Side-chain replacements in a nanobody against an AbiEi antitoxin domain protein

The target was a bacterial protein, the transcriptional regulator AbiEi antitoxin N-terminal domain-containing protein.

Target sequence: MKRFDILDLLVKQGNGYLCTSQALKHGVSKPTMAHYVRKRNMERVAHGVYLAEDAWPDTLYQLHLSNSRVIFSHETALMLHGLTEREPHTAYVTVCAGYNASHLRKQGVQVYQDNPNTYQVGIVNVKTFFGNTVLAYDMERTICDIIRSKKTMDIQVFRYAMREYMMNTHKNLLQLAKYARLFHIEPMVRLYTEVLL

Starting nanobody, numbered sequentially along the chain: QVQLQESGGGLVQPGGSLRLSCAASGFNLRKYAMSWVRQAPGEGREWVSDIMNIDGSTFYADSVKGRFTIARDNVKNTLYLLMDSLKSDDTAVYYCARPWSQLFSHGVYADHWGQGTQVTVSS

Folding the sequences together gives this model.
């Protein structure tokens, strides 16, 4: 079927993932989508999200596809930026204050909330280990986030992240200072950047 | 609907053996990293073992290494934990889990958990 050629292309472009919304955007009807999913033996991994039989799951990407309002933060952002040696045991995300995150918490996701005024600050596209693009905070915002949350973090993860950031050739200390002013944590940021050097 | 159902627990003497099973439905077990996690009375959850989806590599906590074997049967869509040389310290509820991490799991966080099966090791 010629519509299957379009869906095959979308699956290839999506690294094995197919979203109902994307298929509809390309003019493929829901009945045709259902036929395709059945014929290709695709796994339904979330509402409107399917994975090819021969593709490996990417759980961060699945979370991203099914939750447009989450931004990867804290320990997950550290991993995505190469600022930790350990993959976090769960996903760490930030949502805007007022977002109902109960479904995420039931799945064991660690959820932080941020002000509407700062929630969107520092969002970047980042590749997962499997090559899929997700939304995360940049390195400098992530450093500010972990300083703000230090009391609930594993101290060894925190120390490693601070050291790796300060040695990172792509660090932007001017941007870090800007975020520190925005979050009213300049003394704490100065303390860790001066002491750990 | 992802579901995980453990079975095979019970009472066993020190030095004995058990095989735990975890029947998976709603997903293809071989495509996901899978874990066994246990919780002794009054304690937190403790990671026991992983089997990785990509290459089938297996990992074990130091406390069980050499005594426990994780395995899966992709035809039956079932995960196993073969437990040998059981000790009283192995007494716990054992959970089958699908961890968030698909690369380096070794943890107690998962997007799906079974109900657990009790293993009791006593003389």
């Amino acid at each position: 079927m010629k519509r299957f050629d379009i869906l095959d292309l979308l699956v290839k472009q999506g690294n094995g993932y197919l979203c109902t919304s994307q298929a509809l955007k390309h003019g493929v009807s829901k009945p045709t989508m259902a036929h395709y999913v059945r014929k290709r033996n695709m796994e339904r991994v979330a509402h409107g999200v399917y994975l090819a039989e021969d593709a490996w799951p990417d759980t961060l990407y699945q979370l991203h596809l099914s939750n447009s309002r989450v931004i990867f933060s804290h320990e997950t952002a550290l991993m995505l930026h190469g600022l930790t040696e350990r993959e976090p045991h769960t996903a760490y995300v930030t949502v805007c204050a007022g977002y109902n995150a109960s479904h995420l918490r039931k799945q064991g996701v660690q959820v932080y909330q941020d002000n509407p005024n700062t929630y969107q600050v520092g969002i970047v596209n980042v590749k997962t280990f499997f090559g899929n693009t997700v939304l995360a905070y940049d390195m400098e915002r992530t450093i500010c986030d972990i300083i703000r949350s230090k009391k609930t973090m594993d101290i060894q993860v925190f120390r490693y992240a601070m050291r790796e950031y300060m040695m990172n050739t792509h660090k932007n200390l001017l941007q870090l200072a800007k975020y520190a002013r925005l979050f009213h944590i300049e003394p704490m940021v100065r303390l860790y950047t001066e002491v750990l050097l | 609907q992802v579901q995980l159902q453990e079975s095979g627990g019970g009472l066993v003497q020190p030095g004995g053996s058990l095989r735990l099973s975890c029947a998976a439905s709603g997903f293809n077990l071989r495509k996901y990293a899978m874990s066994w996690v246990r919780q002794a009375p009054g304690e937190g959850r403790e990671w026991v073992s992983d089997i990785m989806n990509i290459d089938g590599s297996t990992f074990y906590a130091d406390s069980v290494k050499g005594r426990f074997t994780i395995a899966r049967d992709n035809v039956k869509n079932t995960l196993y934990l073969l437990m040998d040389s059981l000790k009283s310290d192995d007494t716990a509820v054992y959970y089958c889990a699908r961890p968030w991490s698909q690369l380096f799991s070794h943890g107690v966080y998962a997007d799906h958990w079974g109900q657990g099966t009790q293993v009791t090791v006593s003389s």

Every structure and every shift in binding described here came from computation, and none was checked by experiment.

Design 1. Tyr109→Asp, in the nanobody's CDR3 loop, was predicted to weaken binding relative to the starting sequence, which served as the baseline. The tyrosine had rested against His89 and Thr90 in a target loop. With aspartate, the complex could not be modelled reliably, so the new contacts were unknown. A short, charged side chain probably made a poor substitute for the broad face of the ring.

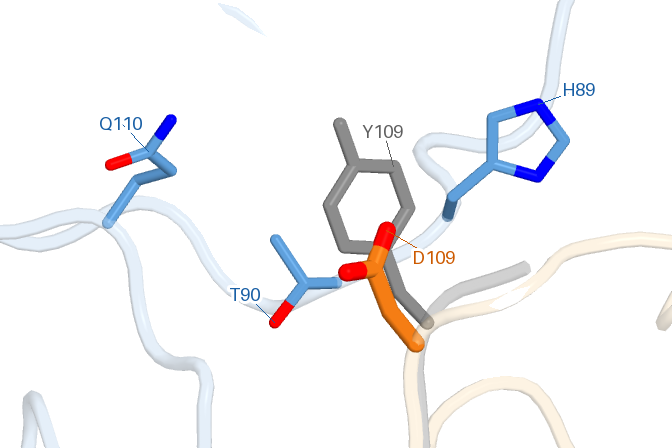
Tyr109→Asp near target His89, Thr90 and Gln110, with the old side chain in gray, the new one in orange and target residues in blue. In every panel, a dashed line is a polar contact in that particular model; the text goes by what most predictions agree on, which may be fewer bonds.

Design 2. The CDR3 replacement Gln102→Leu weakened predicted binding. Glutamine had lain against Thr59, in a target helix, whereas the leucine variant had no dependable placement on the target. Leucine is similar in size but has no side-chain group that can hydrogen bond, which suggested that polarity mattered here.

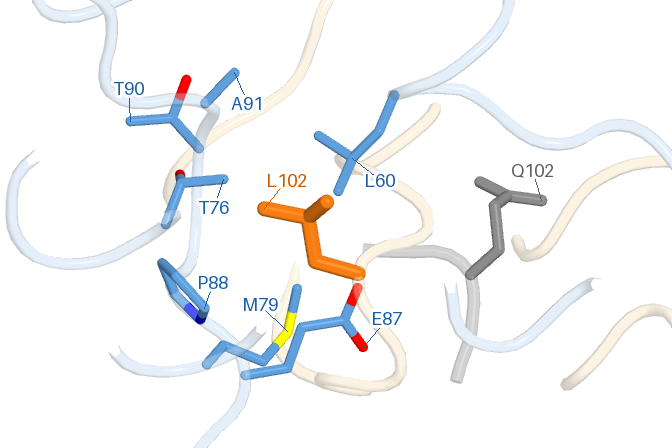
Gln102→Leu, with the variant superimposed on the baseline's pose and target residues including Leu60, Met79, Glu87 and Pro88 drawn.

Design 3. Gly107→Asn, also in CDR3, left predicted binding about the same. The glycine had made no lasting contact, and asparagine only grazed target His89. Elsewhere, nanobody Lys31 gained packing against target Trp56, while nanobody Trp100 lost its backbone hydrogen bond to target Thr59 and Gln102 lost its packing on that threonine. These shifts may have offset one another, and the baseline kept its glycine.

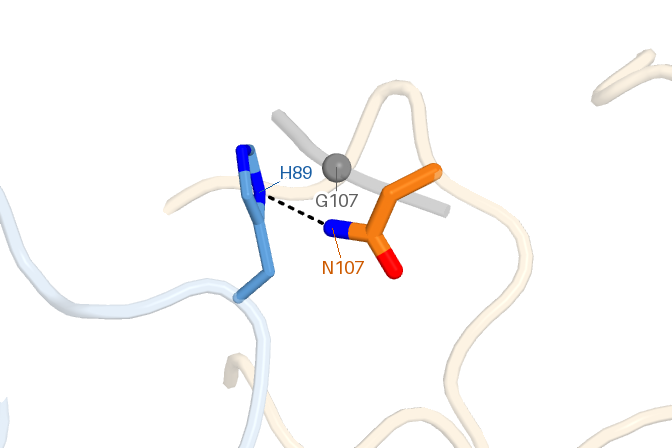
Gly107→Asn, shown with target His89.

Design 4. With Gln102→Ser, binding was predicted to weaken. No trustworthy model showed whether serine preserved the glutamine's contact with target Thr59. Serine is polar but much shorter, so this result and the leucine result together suggested that the position needed reach as well as a polar tip.

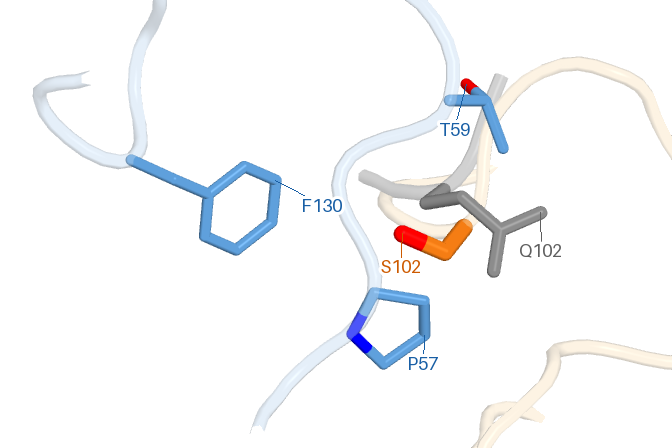
Gln102→Ser, shown with target Pro57, Thr59 and Phe130.

Design 5. Ser101→Gly, in CDR3, was predicted to weaken binding. The serine had both packed against and hydrogen bonded to Glu87 in a target loop, while the position of the glycine variant was uncertain. Removing the side chain takes away a hydroxyl and makes the backbone more flexible, and either effect could have been responsible.

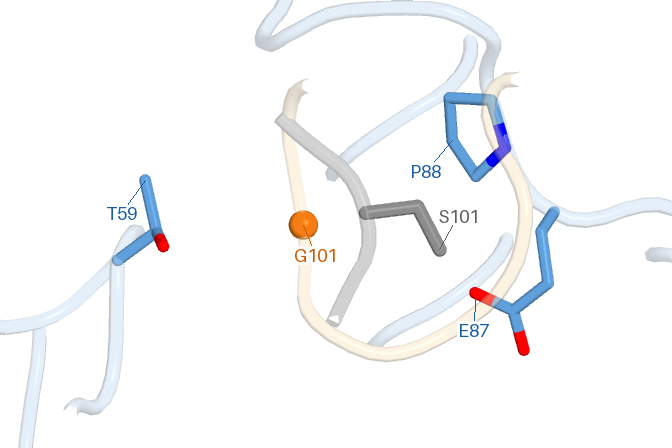
Ser101→Gly, with target Thr59, Glu87 and Pro88.

Design 6. Computed binding weakened with the CDR3 replacement Trp100→Gly. The tryptophan had packed against target Thr59, Leu63, Thr90, Gln107 and Val109. It had also formed hydrogen bonds to Thr90, to the backbone of Gln107 and, through its own backbone, to Thr59. The variant gave no convincing complex, plausibly because glycine left nothing to span this wide, partly hydrophobic patch.

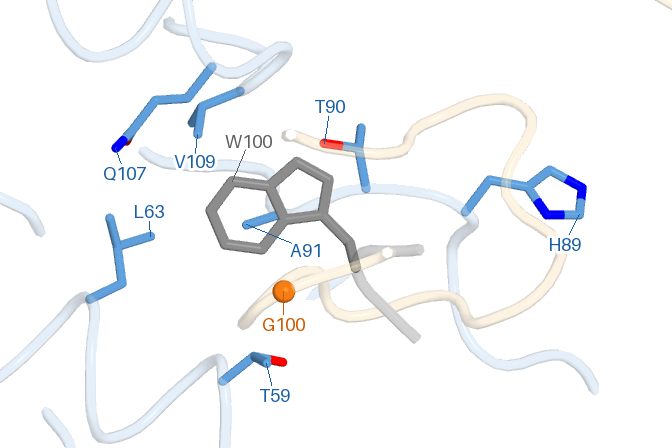
Trp100→Gly, with the variant superimposed on the baseline's pose and target residues including Thr59, Leu63, Thr90, Gln107 and Val109 drawn.

Design 7. Trp100→Ser was predicted to weaken binding. Again, no reliable arrangement emerged to compare with the tryptophan's many contacts. A hydroxyl can hydrogen bond, but it cannot cover target Leu63 and Val109 as an indole ring does, so the likely deficit was nonpolar bulk.

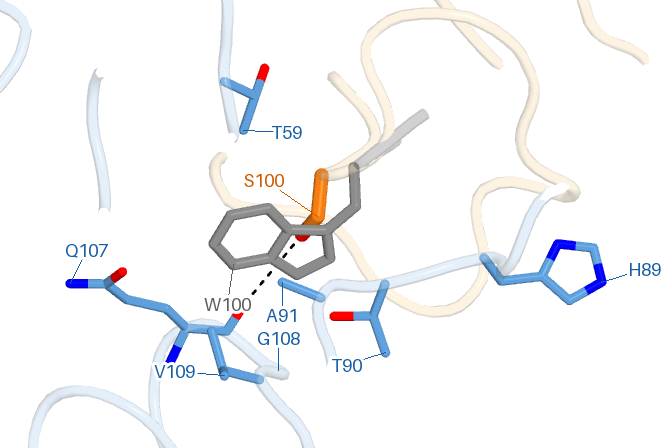
Trp100→Ser, with target residues including Thr59, Thr90, Gln107 and Val109.

Design 8. Leu103→Phe, in CDR3, was predicted to strengthen binding. Leucine had made a backbone hydrogen bond to target Glu87 and touched target Phe129. Phenylalanine kept both and extended its packing to Glu87 and Phe130, probably because a larger, flat ring suited the pair of target aromatics. Nearby, nanobody Ser101 exchanged its hydrogen bond to Glu87 for bonds to the backbone of target Pro88 and His89, and the backbone of nanobody Gln102 gained a bond to Glu87. This design became the baseline.

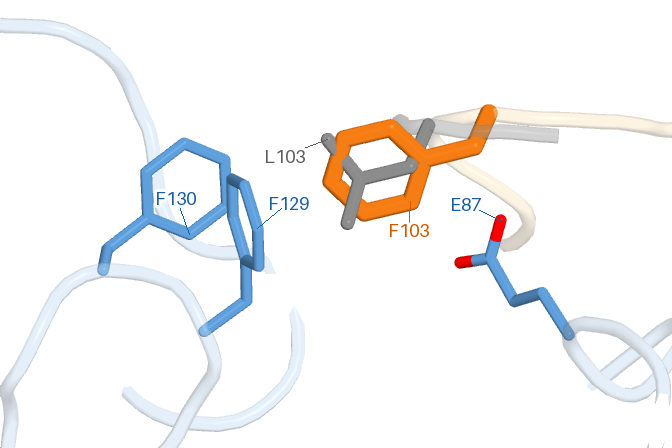
Leu103→Phe, with target Glu87, Phe129 and Phe130.

Design 9. In CDR2, Asn53→Asp was predicted to weaken binding greatly. Asparagine had leaned on Trp56 in a target loop, and the aspartate variant could not be placed with confidence. Because the two side chains have nearly the same shape, charge was the likely cause: a carboxylate is costly to strip of water beside an aromatic ring.

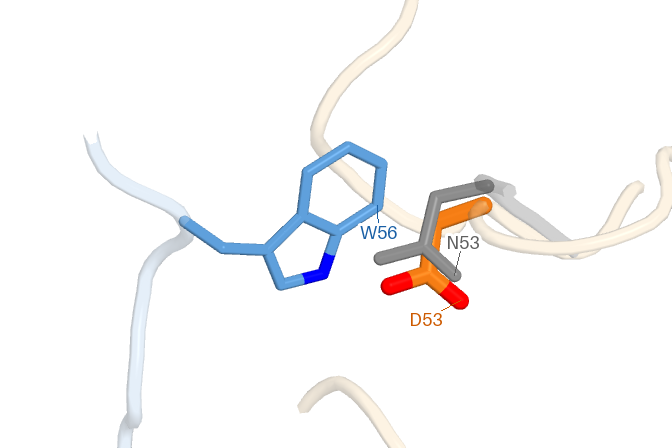
Asn53→Asp, shown with target Trp56.

Design 10. At the same position, Asn53→Gly strengthened predicted binding. Where asparagine had packed against target Trp56, glycine only brushed it, so the contacts did not explain the gain. One reading that also fitted the aspartate result was that a polar group was a burden here, and a charged one a heavier burden. Gly53 joined Phe103 in the baseline.

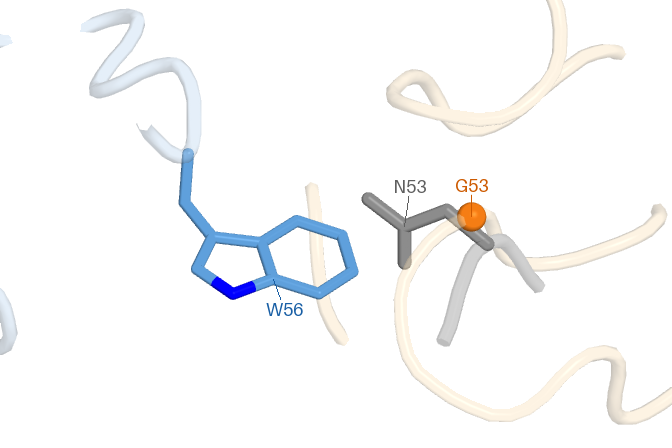
Asn53→Gly, shown with target Trp56.

Design 11. Tyr109→Asp, now made on the updated baseline, was predicted to weaken binding. This time the contacts could be read: aspartate still packed against target His89 and Thr90, and it added a hydrogen bond to His89. The extra bond apparently did not repay the loss of the ring's surface or the cost of partly burying a charge.

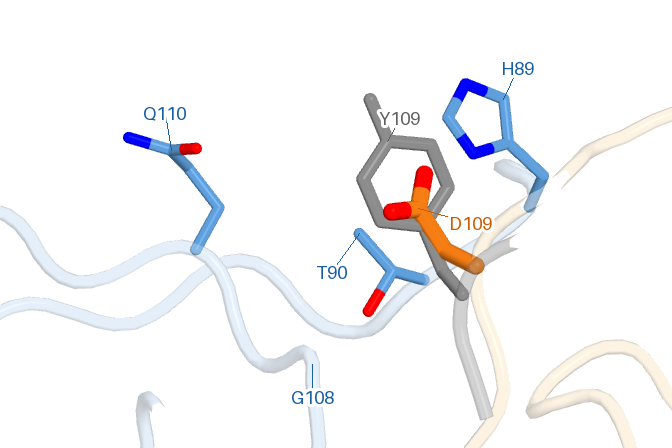
Tyr109→Asp, with target His89, Thr90, Gly108 and Gln110.

Design 12. Repeating Gln102→Leu on this baseline weakened computed binding. Here the glutamine had hydrogen bonded to the backbone of target Pro57 and Thr59 and to the Thr59 side chain, while packing against Asp58, Thr59 and Phe130. Leucine retained the packing on Thr59 and Phe130 and a backbone bond to target Glu87, but lost the other bonds and the Asp58 contact. This supported the inference that the site called for a long side chain ending in an amide.

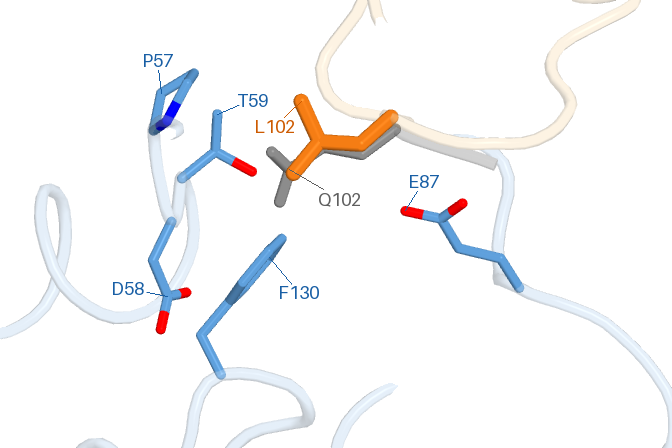
Gln102→Leu, with target Pro57, Asp58, Thr59, Glu87 and Phe130.

Design 13. Binding was predicted to strengthen with Asp111→Gln, in CDR3. Aspartate had scarcely reached Gln107 in a target helix, whereas glutamine packed against it. The longer, neutral side chain presumably fitted this spot better, even though nanobody Trp100 lost its packing on target Thr90 and nanobody Tyr109 lost its packing on target His89. Gln111 was carried forward with Gly53 and Phe103.

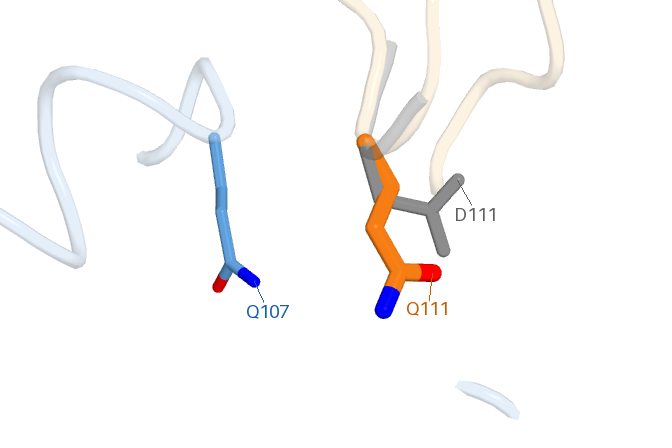
Asp111→Gln, shown with target Gln107.

Design 14. Trp100→Phe was predicted to weaken binding. Phenylalanine kept the backbone bond to target Thr59 and the packing on Thr59, Leu63 and Val109, and added contacts with Thr90 and Ala91. However, it lost both the packing on target Gln107 and the hydrogen bond to that residue's backbone. A new bond from nanobody Gln111 to Gln107 evidently did not compensate. Taken with the glycine and serine variants, this suggested that both the size of the indole and its NH donor mattered.

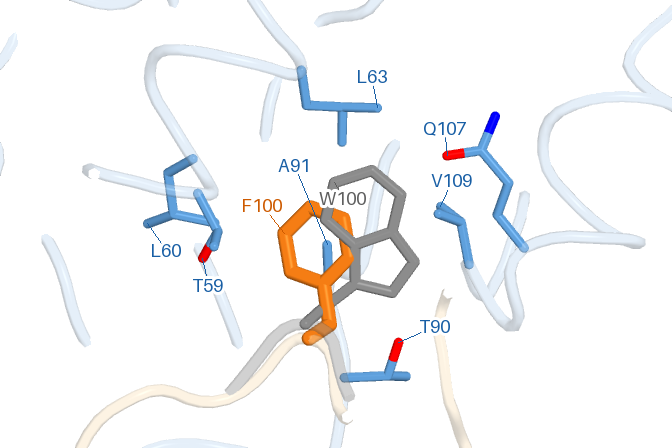
Trp100→Phe, with target residues including Thr59, Leu63, Thr90, Ala91, Gln107 and Val109.

Design 15. Phe103→His sharply weakened predicted binding. Histidine still lay against target Glu87, Phe129 and Phe130, but a side-chain hydrogen bond to Glu87 replaced the backbone one. Nanobody Ser101 switched from the backbone of target Pro88 and His89 back to Glu87, and nanobody Ile54 lost its packing on target Phe130. Nanobody Trp100 and Tyr109 did regain their respective contacts with target Thr90 and His89. The smaller, more polar ring may have matched the aromatic patch poorly and disturbed the neighbouring bonds.

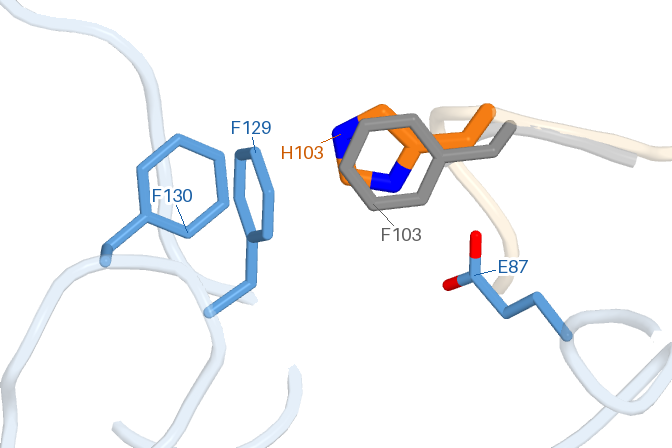
Phe103→His, with target Glu87, Phe129 and Phe130.

Design 16. The CDR3 replacement Phe104→Val was predicted to weaken binding. Valine preserved the backbone hydrogen bond to target Glu87 but lost the phenylalanine's contact with Arg86 in the same loop, while nanobody Trp100 regained packing on target Thr90. An aromatic ring can lie favorably along an arginine, and the short, branched valine probably could not reach it.

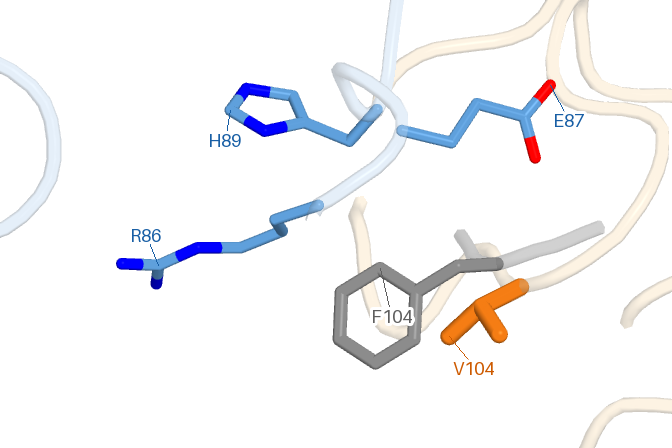
Phe104→Val, with target Arg86, Glu87 and His89.

Design 17. With Ala110→Lys, in CDR3, binding was predicted to weaken greatly. Both side chains only skimmed target Gln107 and Gly108, so direct contacts did not account for the drop. Further away, nanobody Ser101 traded its bonds to the backbone of target Pro88 and His89 for one to Glu87, and nanobody Gln102 lost its bond to the backbone of target Pro57. Nanobody Trp100 gained packing and a hydrogen bond with target Thr90. The long, charged lysine may have altered how the whole loop sat.

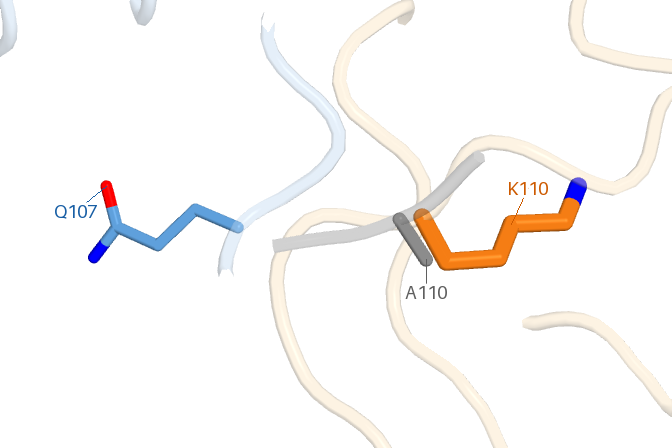
Ala110→Lys, shown with target Gln107.

The best design overall was design 13, which carried Asn53→Gly/Leu103→Phe/Asp111→Gln. It was predicted to bind far more strongly than the starting nanobody, and its interface was modelled with confidence.

Final sequence: QVQLQESGGGLVQPGGSLRLSCAASGFNLRKYAMSWVRQAPGEGREWVSDIMGIDGSTFYADSVKGRFTIARDNVKNTLYLLMDSLKSDDTAVYYCARPWSQFFSHGVYAQHWGQGTQVTVSS

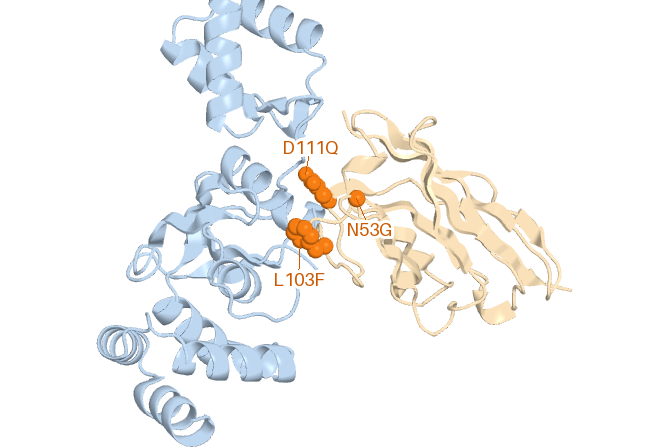
The whole final complex, with the target in pale blue, the nanobody in pale orange and the side chains that differ from the start as orange spheres.

The predictions favored an interface carried mainly by nanobody positions 100 to 104. Position 100 did best with tryptophan, which covered target Thr59, Leu63 and Val109 and bonded to the backbone of Gln107. A small hydroxyl side chain at 101 and a long amide at 102 supplied hydrogen bonds to the target backbone. Phenylalanine was preferred at both 103 and 104, the first against target Phe129 and Phe130 and the second against Arg86, while the backbone of positions 102 to 104 held target Glu87.

Around this core, the predictions favored tyrosine at nanobody position 109, a small alanine at 110, a neutral glutamine at 111 and glycine at 53. Nanobody Lys31, Tyr32 and Ile54 added contacts around target Glu43, Trp56 and Pro57, although they were never varied. The changes to avoid, by these predictions, were aspartate at 53 or 109, lysine at 110, histidine at 103, smaller side chains at 100, 101 or 104, and loss of the amide at 102.